Target, a LytTR family DNA-binding domain-containing protein from Bacillaceae: ATIPSMSGHRGATALKTKSLQKDDIFVERTGRSTTIVTTTGDIQTYQTLNELKGDLAEKDFIRSHRSFIINIHYIKNFSAYAKNSFIVSFEGTDKKAMMTKQQLEYFKKYYF

Starting nanobody, numbered sequentially along the chain: QVQLVESGGGLVQAGGSLRLSCTASGRISKRRKMAWFRQAPGKEREFLATVLGGFGFKYYMDSVKGRFTISRDKGKNTVYLQMDSLKPEDTAVYYCTAKDLGKPGGRYWGQGTQVTVSS

In silico complex, binder last:
Amino acid sequence: ATIPSMSGHRGATALKTKSLQKDDIFVERTGRSTTIVTTTGDIQTYQTLNELKGDLAEKDFIRSHRSFIINIHYIKNFSAYAKNSFIVSFEGTDKKAMMTKQQLEYFKKYYF
Amino acid sequence: QVQLVESGGGLVQAGGSLRLSCTASGRISKRRKMAWFRQAPGKEREFLATVLGGFGFKYYMDSVKGRFTISRDKGKNTVYLQMDSLKPEDTAVYYCTAKDLGKPGGRYWGQGTQVTVSS
């Protein structure tokens, strides 16, 4: 499968890897594809969440779930979803992410 | 290198309200955020509320949701805790803290302010 981001990016550096930016709201992995939700639209990539997280020393992004990375600056609310998970809502998008109870406790320990 | 001064504590009857404030002095990095903790007699300190992020995300301990409200002065080193519908079990020393993001340490504590809720 092809990633649409190749057609939208002209610079060689931008096409090789995507680094998380301050206006990236959250990241979702679905199958082999990764969607970076931003304030100005979504970016598709084949990079895994580990690759994206490992490329950043930013303390503003948290791996909230095996399928999600979230930007703490855009968090609007946590809502209970299931016994050990929460829906995360954001400013800047109507799309949602997930956070596990274990990751919420980590978030509390290191960010609260 | 950060000093935190709480104010607004006191004695109040059950059902009453108090507003706590906390001002940080010294250099506050944008990577530090402020929170409220409390310690009731004979208990360990417990987290109450924090505000963080560019849009002011607020998180509360379940026992105080709907009764307590945290706020901050945007761009300022001051946070507030509005405490409504107070109960005797809210009696505690209330502490303001400042925390370096993403580190297990780096928390600074104020001296605390006593809140006593009589029945």

The site on the target combined a stretch from Ile72 to Phe78, nearby Glu91, and a helix running into the aromatic end of the chain: Tyr110, Tyr111 and Phe112. The nanobody's CDR2 lay along the first stretch and reached across to Phe112, while CDR3 met the two tyrosines. All structures and effects on binding described here come from computer models and have not been tested experimentally.

Trial 1 combined Y59F in CDR2 with R107K in CDR3, and predicted affinity fell sharply. The binder's Tyr59 had rested against the target's Phe78, Lys108 and Phe112 and hydrogen-bonded to Lys108, while its Arg107 had bonded to the Phe112 backbone. Both mutations altered a hydrogen-bonding group, but the variant could not be placed reliably, and neither can be singled out.

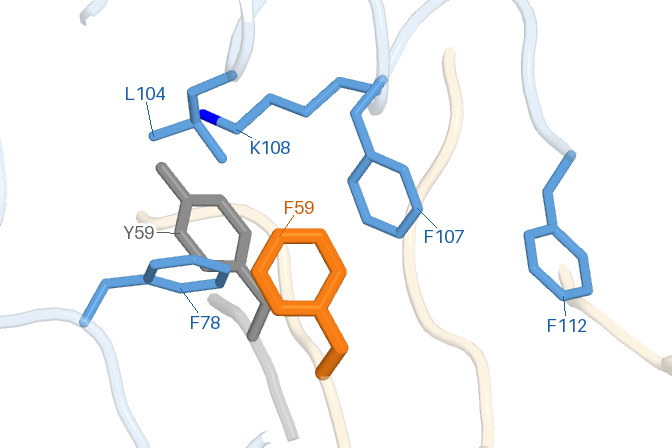
Y59F near the target's Phe78, Lys108 and Phe112, with the old side chain gray, the new one orange and target residues blue. In every panel, a dashed line is a polar contact in that particular model; some don't hold up in repeat predictions, and the text doesn't count them.

Trial 2, L52F with F55N, underperformed badly in silico. In CDR2, Leu52 had nestled against the target's Phe107 and Phe112, and Phe55 against Tyr74 and Glu91. No dependable complex emerged. Crowding at 52 or the loss of a broad nonpolar face at 55 could each be responsible.

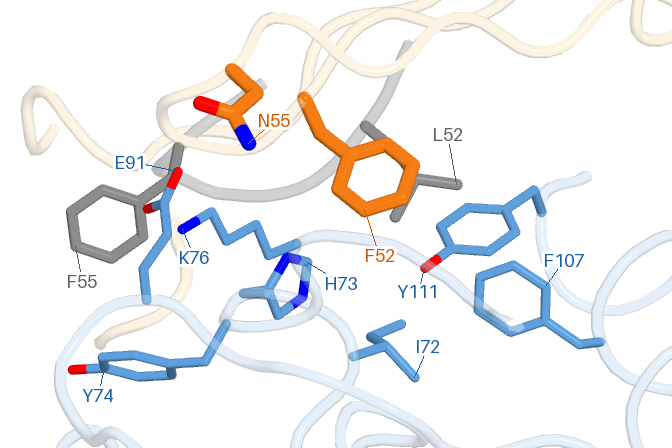
L52F and F55N near the target's Tyr74, Glu91 and Phe107.

Trial 3 made Y59W alone, and predicted binding was stronger. Tryptophan kept the contacts with the target's Phe78, Lys108 and Phe112 and also reached its Leu104. The hydrogen bond to Lys108 disappeared, as did a contact between binder Phe57 and target Asn77, so covering more of this greasy patch apparently outweighed both. This design became the baseline.

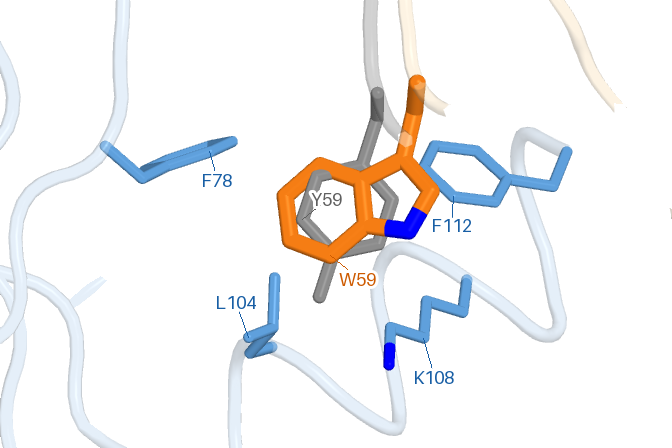
Y59W with the target's Phe78, Leu104, Lys108 and Phe112.

With L52Y, G102R and P104V in trial 4, predicted affinity dropped steeply. Besides enlarging Leu52, this changed the CDR3 residues holding the target's Tyr110: Gly102 through a backbone hydrogen bond, and Pro104 through its ring. Glycine and proline both shape loops, so CDR3 may have been disturbed, though the pose was too uncertain to tell.

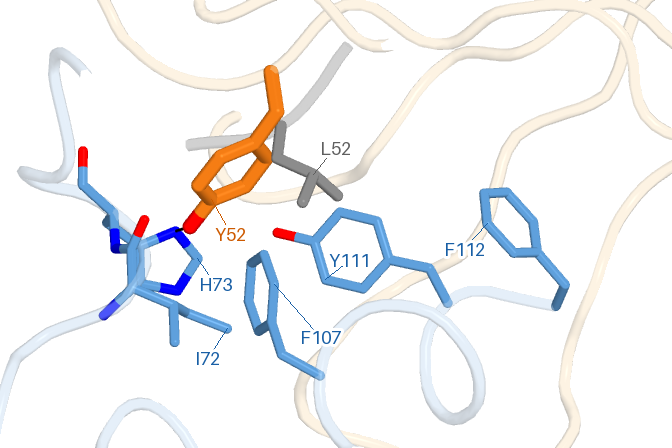
L52Y near the target's Phe107, Tyr111 and Phe112.

Trial 5 brought together R31N, G54P and F57E, and predicted binding was far weaker, with no trustworthy pose. Arg31 in CDR1 had only grazed the target's Lys59 and Asp60. In CDR2, however, Gly54 had shared a backbone hydrogen bond with target His73, and Phe57 had leaned on Ile75 and Phe78. Proline lacks a backbone NH and glutamate brings charge to nonpolar neighbors, making either a plausible cause.

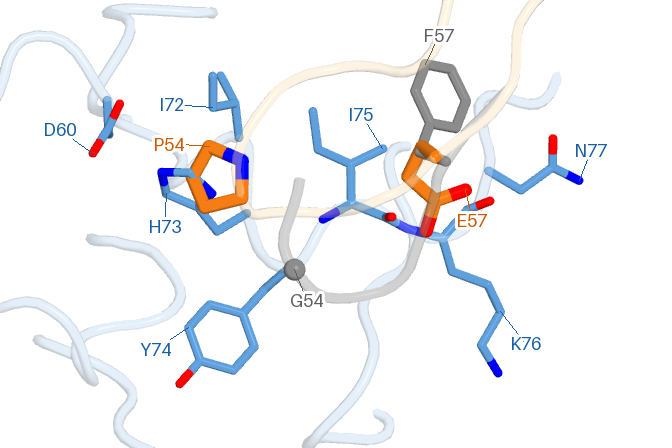
F57E and G54P near the target's His73 and Ile75, with the variant laid onto the earlier design's pose.

F55N, L101Y and P104T, in trial 6, underperformed the baseline by a wide margin in silico. They replaced the side chains touching the target's Tyr74 and Glu91, Tyr111, and Tyr110, respectively. The model settled on no clear arrangement. Asn55 had now appeared in two heavy losses, but never alone.

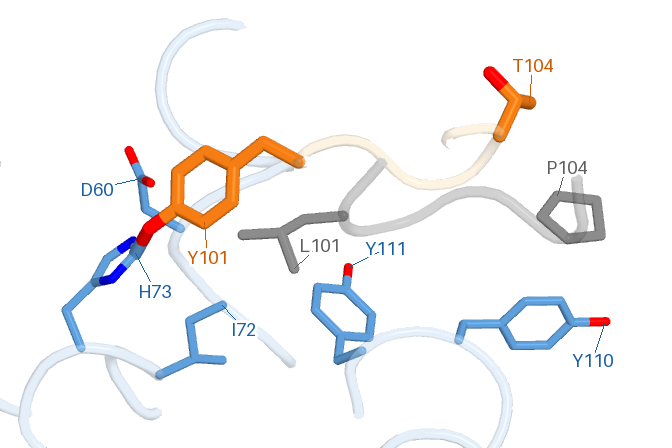
L101Y and P104T near the target's Ile72, Tyr110 and Tyr111.

Trial 7 tested F57Y, and predicted affinity plunged. The only addition was a hydroxyl on the ring that had lain against the target's Ile75 and Phe78, yet the complex could no longer be modeled with confidence. Perhaps that spot offers neither room nor a partner for a polar tip.

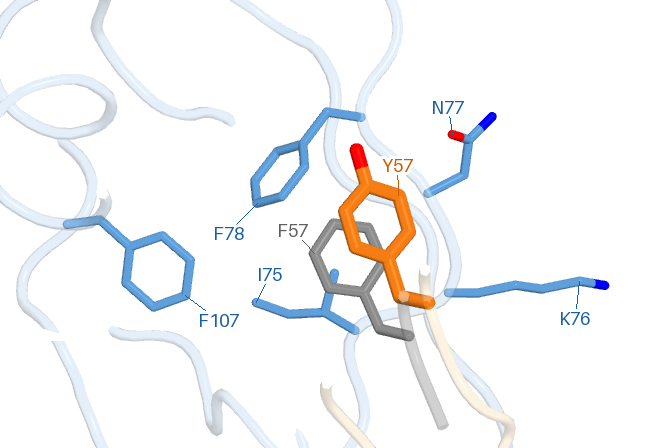
F57Y near the target's Ile75, Phe78 and Phe107.

In trial 8, A35M made predicted binding much weaker. Ala35, at the end of CDR1, had just brushed the target's Phe112. A long methionine might crowd that ring or the nanobody's own side chains, but there was no reliable structure to check.

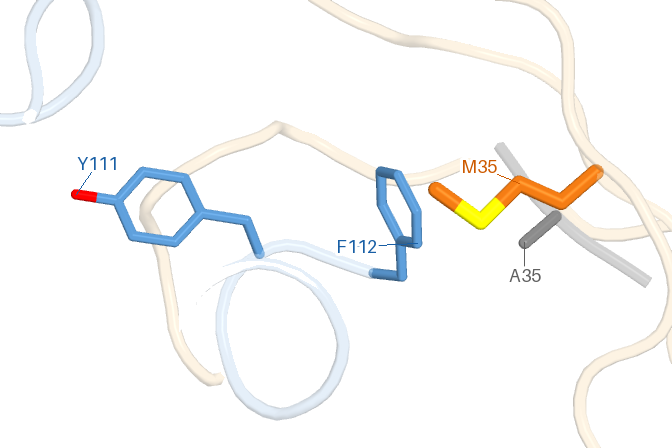
A35M near the target's Tyr111 and Phe112.

Trial 9 introduced K99I in CDR3, which underperformed severely in silico and left the pose unresolved. Lys99 had stretched alongside the target's Tyr110 and Phe112. Lysine's flexible carbon chain can lie against aromatic rings, and the shorter, branched isoleucine probably could not follow the same path, despite being more hydrophobic.

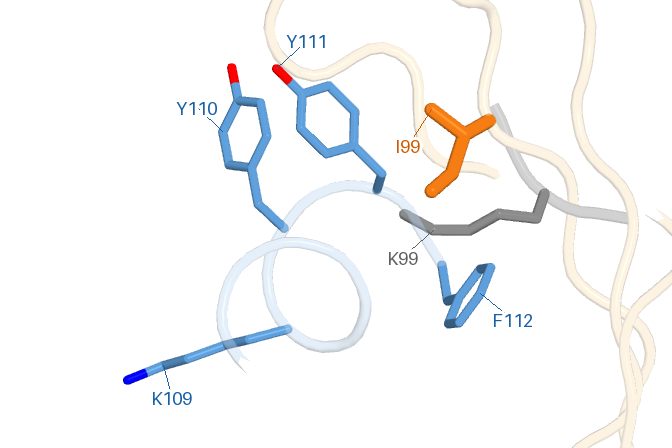
K99I near the target's Tyr110 and Phe112.

Trial 10 paired R31G with G54S, and predicted affinity rose. Position 31 gave up its faint contact with the target's Lys59 and Asp60. Ser54 preserved the backbone-to-backbone bond with target His73, and its backbone made a further hydrogen bond to that residue. A firmer hold on His73 is a reasonable explanation, although the mutations were not separated. Both joined the baseline.

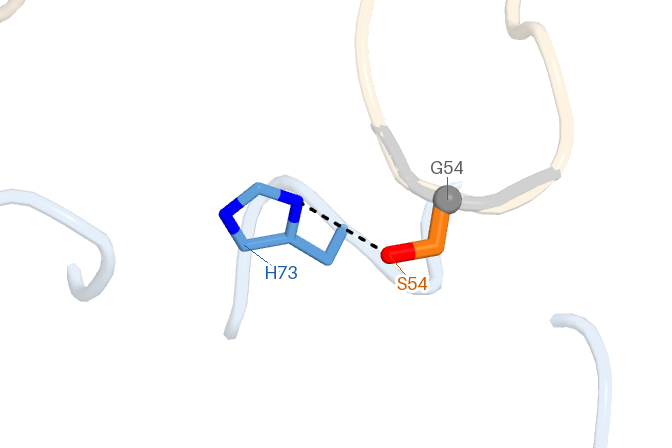
G54S with the target's His73.

For trial 11, with L101V, G102R and P104Q, predicted binding was weaker. Val101 still touched the target's Tyr111, but Arg102 and Gln104 found no lasting partners, and binder Lys99 lost a contact it had been making with Tyr111. The backbone bond and ring contact to target Tyr110 were both gone, suggesting that CDR3 had loosened its grip.

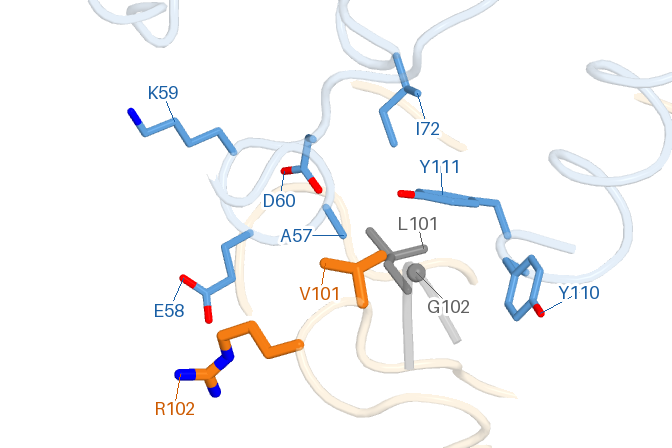
L101V and G102R near the target's Ile72, Tyr110 and Tyr111.

P104A, in trial 12, left predicted affinity essentially unchanged. Alanine abandoned proline's contact with the target's Tyr110 and only skimmed Glu58. Meanwhile, binder Lys99 traded its Tyr111 contact for a hydrogen bond to the Tyr110 backbone, and Leu101 reached the target's Lys59 and Ile72. The loop seemed able to compensate for losing the proline, but the baseline kept Pro104.

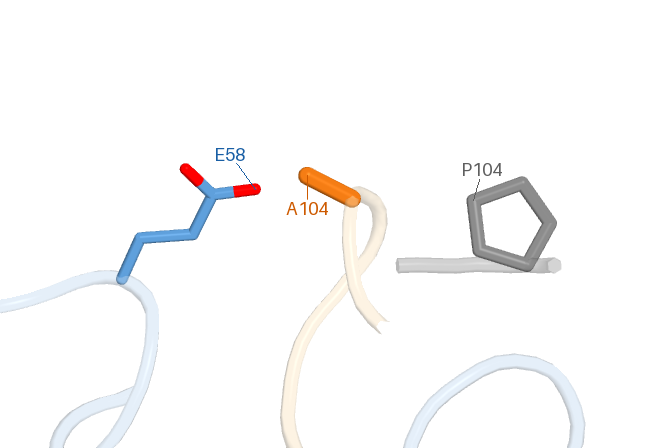
P104A near the target's Glu58, with the old binder laid onto the new pose.

Trial 13 applied T50I, S54Q and F55I to CDR2, and predicted affinity fell a long way. Thr50 had sat against the target's Phe112, Ser54 had bonded to His73, and Phe55 had covered Tyr74 and Glu91. Extra bulk at 50 or 54, or the missing ring at 55, might explain it; the uncertain pose could not distinguish them.

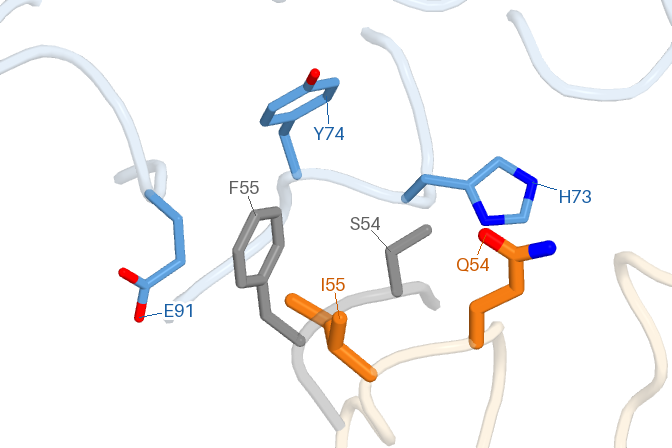
F55I and S54Q near the target's His73, Tyr74 and Glu91, with the variant laid onto the earlier design's pose.

Trial 14 carried T50L, F57L and R107Y, and predicted binding weakened greatly, again without a credible complex. Binder Thr50 and Arg107 had both held the target's Phe112, and Phe57 had by now spanned Ile75 through Phe78. Leucine is nonpolar too, but may be a poor substitute for a flat ring at 57, and tyrosine may not reproduce arginine's bond.

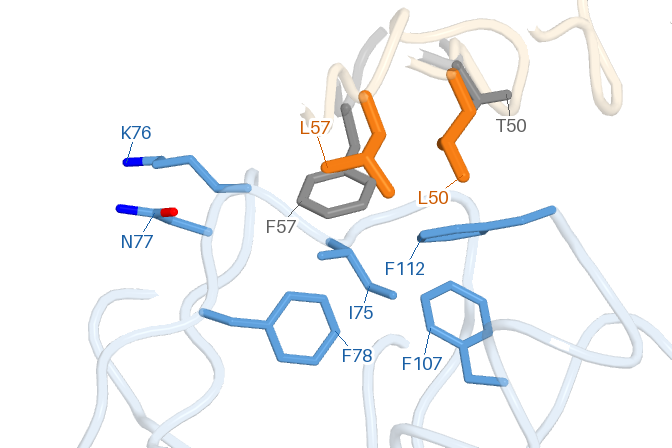
F57L and T50L near the target's Ile75, Phe78 and Phe112, with the variant laid onto the earlier design's pose.

The F55H and G102L pair in trial 15 heavily underperformed in silico. Histidine offered a smaller, more polar ring to the target's Tyr74 and Glu91, and leucine added bulk where glycine had bonded to the Tyr110 backbone. With no convincing placement of the binder, the cause remained open.

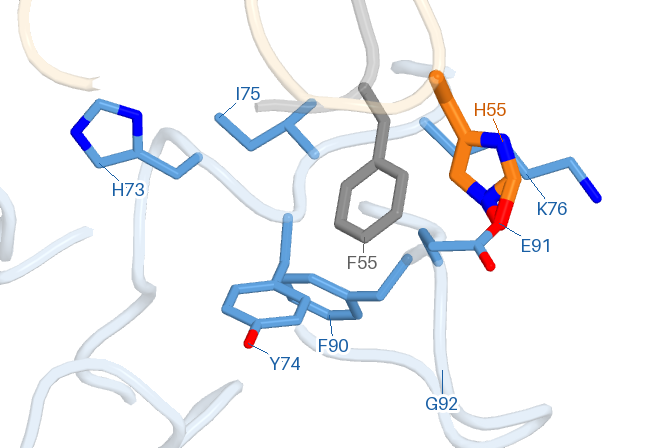
F55H near the target's His73, Tyr74 and Glu91.

Trial 16 made G31R, K33S and L101M, and predicted affinity rose sharply. The restored Arg31, like the glycine, had no persistent target contact. Neither had Lys33 in CDR1, but Ser33 hydrogen-bonded to the backbone of target Tyr111. Met101 kept leucine's contact with Tyr111 and extended to Ile72, while binder Leu52 gained a Tyr111 contact and Lys99 lost one. A short polar residue and a flexible nonpolar one plausibly fitted better around Tyr111, though no mutation can take sole credit. All three entered the baseline.

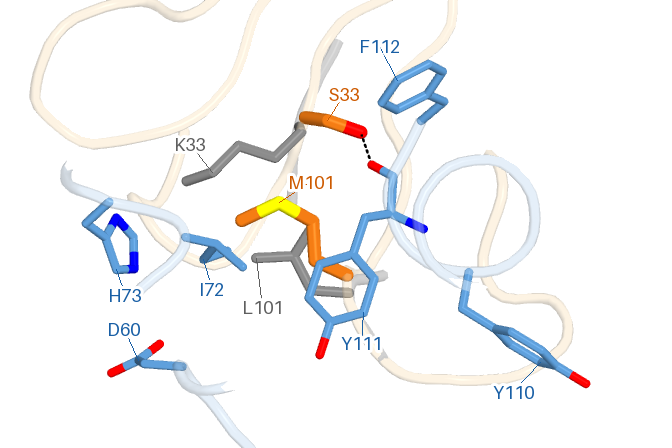
L101M and K33S with the target's Ile72, Tyr110 and Tyr111.

In trial 17, F55L and G102Y lowered predicted affinity. Leu55 still met the target's Tyr74 and Glu91 and added His73. Tyr102 retained the backbone bond to Tyr110 while touching the target's Lys59 and Tyr111, and binder Lys99 regained Tyr111. But Ser54 lost its backbone-to-backbone bond with His73, which may have cost more than the added contacts returned.

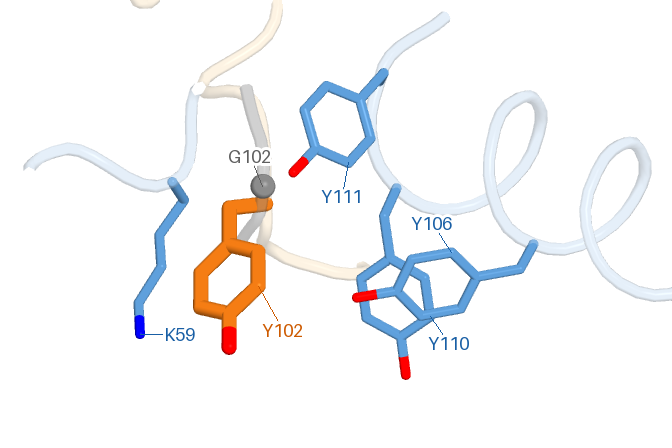
G102Y with the target's Lys59, Tyr110 and Tyr111.

Trial 18 combined F57G with G102Y, and predicted binding was much weaker. Phe57 had been pressed against the target's Ile75, Lys76, Phe78 and Phe112; glycine offered only a backbone bond to Ile75. Tyr102 touched the target's Glu58, Lys59 and Tyr111 but lost the Tyr110 bond. Binder Leu52 slipped off Tyr111, and Ser54 lost a bond to His73. A new salt bridge from Arg31 to target Asp60 and a contact from Trp59 to target Phe86 did not make up the difference.

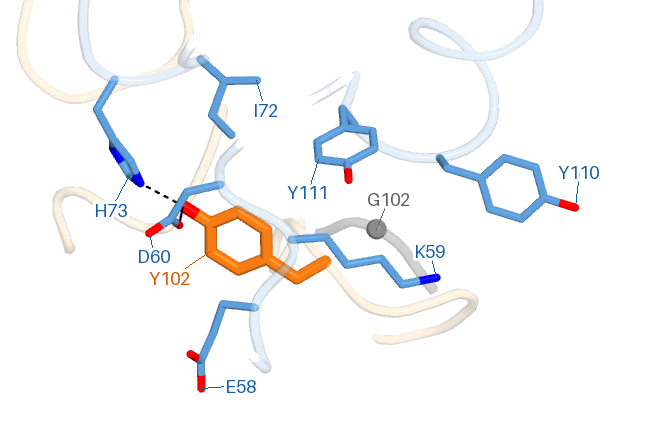
G102Y with the target's Glu58, Lys59 and Tyr111.

Trial 19 tested F57G alone, and it underperformed dramatically in silico. Gly57 again bonded to the target's Ile75, the Asp60 salt bridge and Phe86 contact returned, and binder Lys58 gained a backbone bond to target Lys76. Leu52 again lost Tyr111. Removing the ring was therefore enough for a large loss, and the added polar contacts apparently could not replace its packing.

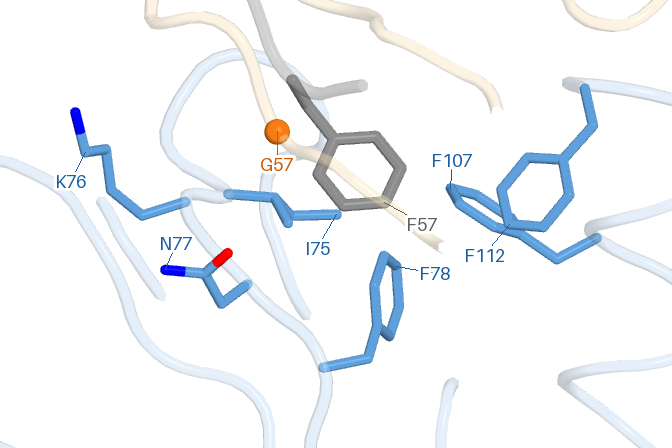
F57G near the target's Ile75, Phe78 and Phe112.

The best design was the one from trial 16. It differed from the start by K33S, G54S, Y59W and L101M, with far stronger predicted binding and a confidently modeled interface.

Final nanobody: QVQLVESGGGLVQAGGSLRLSCTASGRISKRRSMAWFRQAPGKEREFLATVLGSFGFKWYMDSVKGRFTISRDKGKNTVYLQMDSLKPEDTAVYYCTAKDMGKPGGRYWGQGTQVTVSS

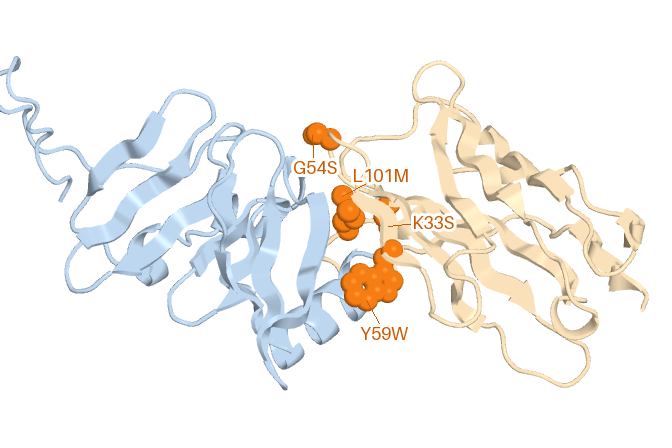
The final complex, with the target pale blue, the binder pale orange and side chains that differ from the start shown as orange spheres.

For this target, the predictions favor a close nonpolar fit around Phe78 and the aromatic end of the chain. On the binder, that means phenylalanine at 57 and tryptophan at 59, with Phe47, Thr50 and Leu52 helping to enclose target Phe112. Ala35 is best left small and Lys99 long and flexible. Methionine at 101, spanning the target's Ile72 and Tyr111, belonged to the largest gain. Phe55, facing target Tyr74 and Glu91, also looks worth keeping, though its replacements were only tried alongside other mutations.

Around this core, the models favor hydrogen bonds to the target's backbone: binder Ser54 to His73, Ser33 to Tyr111, Gly102 to Tyr110 and Arg107 to Phe112. In the final design, Ser54 also engaged His73 with its side chain, and Lys30 rested against it. Binder position 104 tolerated alanine, and position 31 contributed no steady contact.

The clearest things to avoid, according to the predictions, are removing the ring at 57 or adding a hydroxyl to it, putting methionine at 35, and swapping Lys99 for isoleucine. Aromatics at 52 and large residues at 102 are suspect too, on the weaker evidence of combined mutations. New contacts at the edge were not predicted to pay off when they came at the expense of central packing or existing backbone bonds.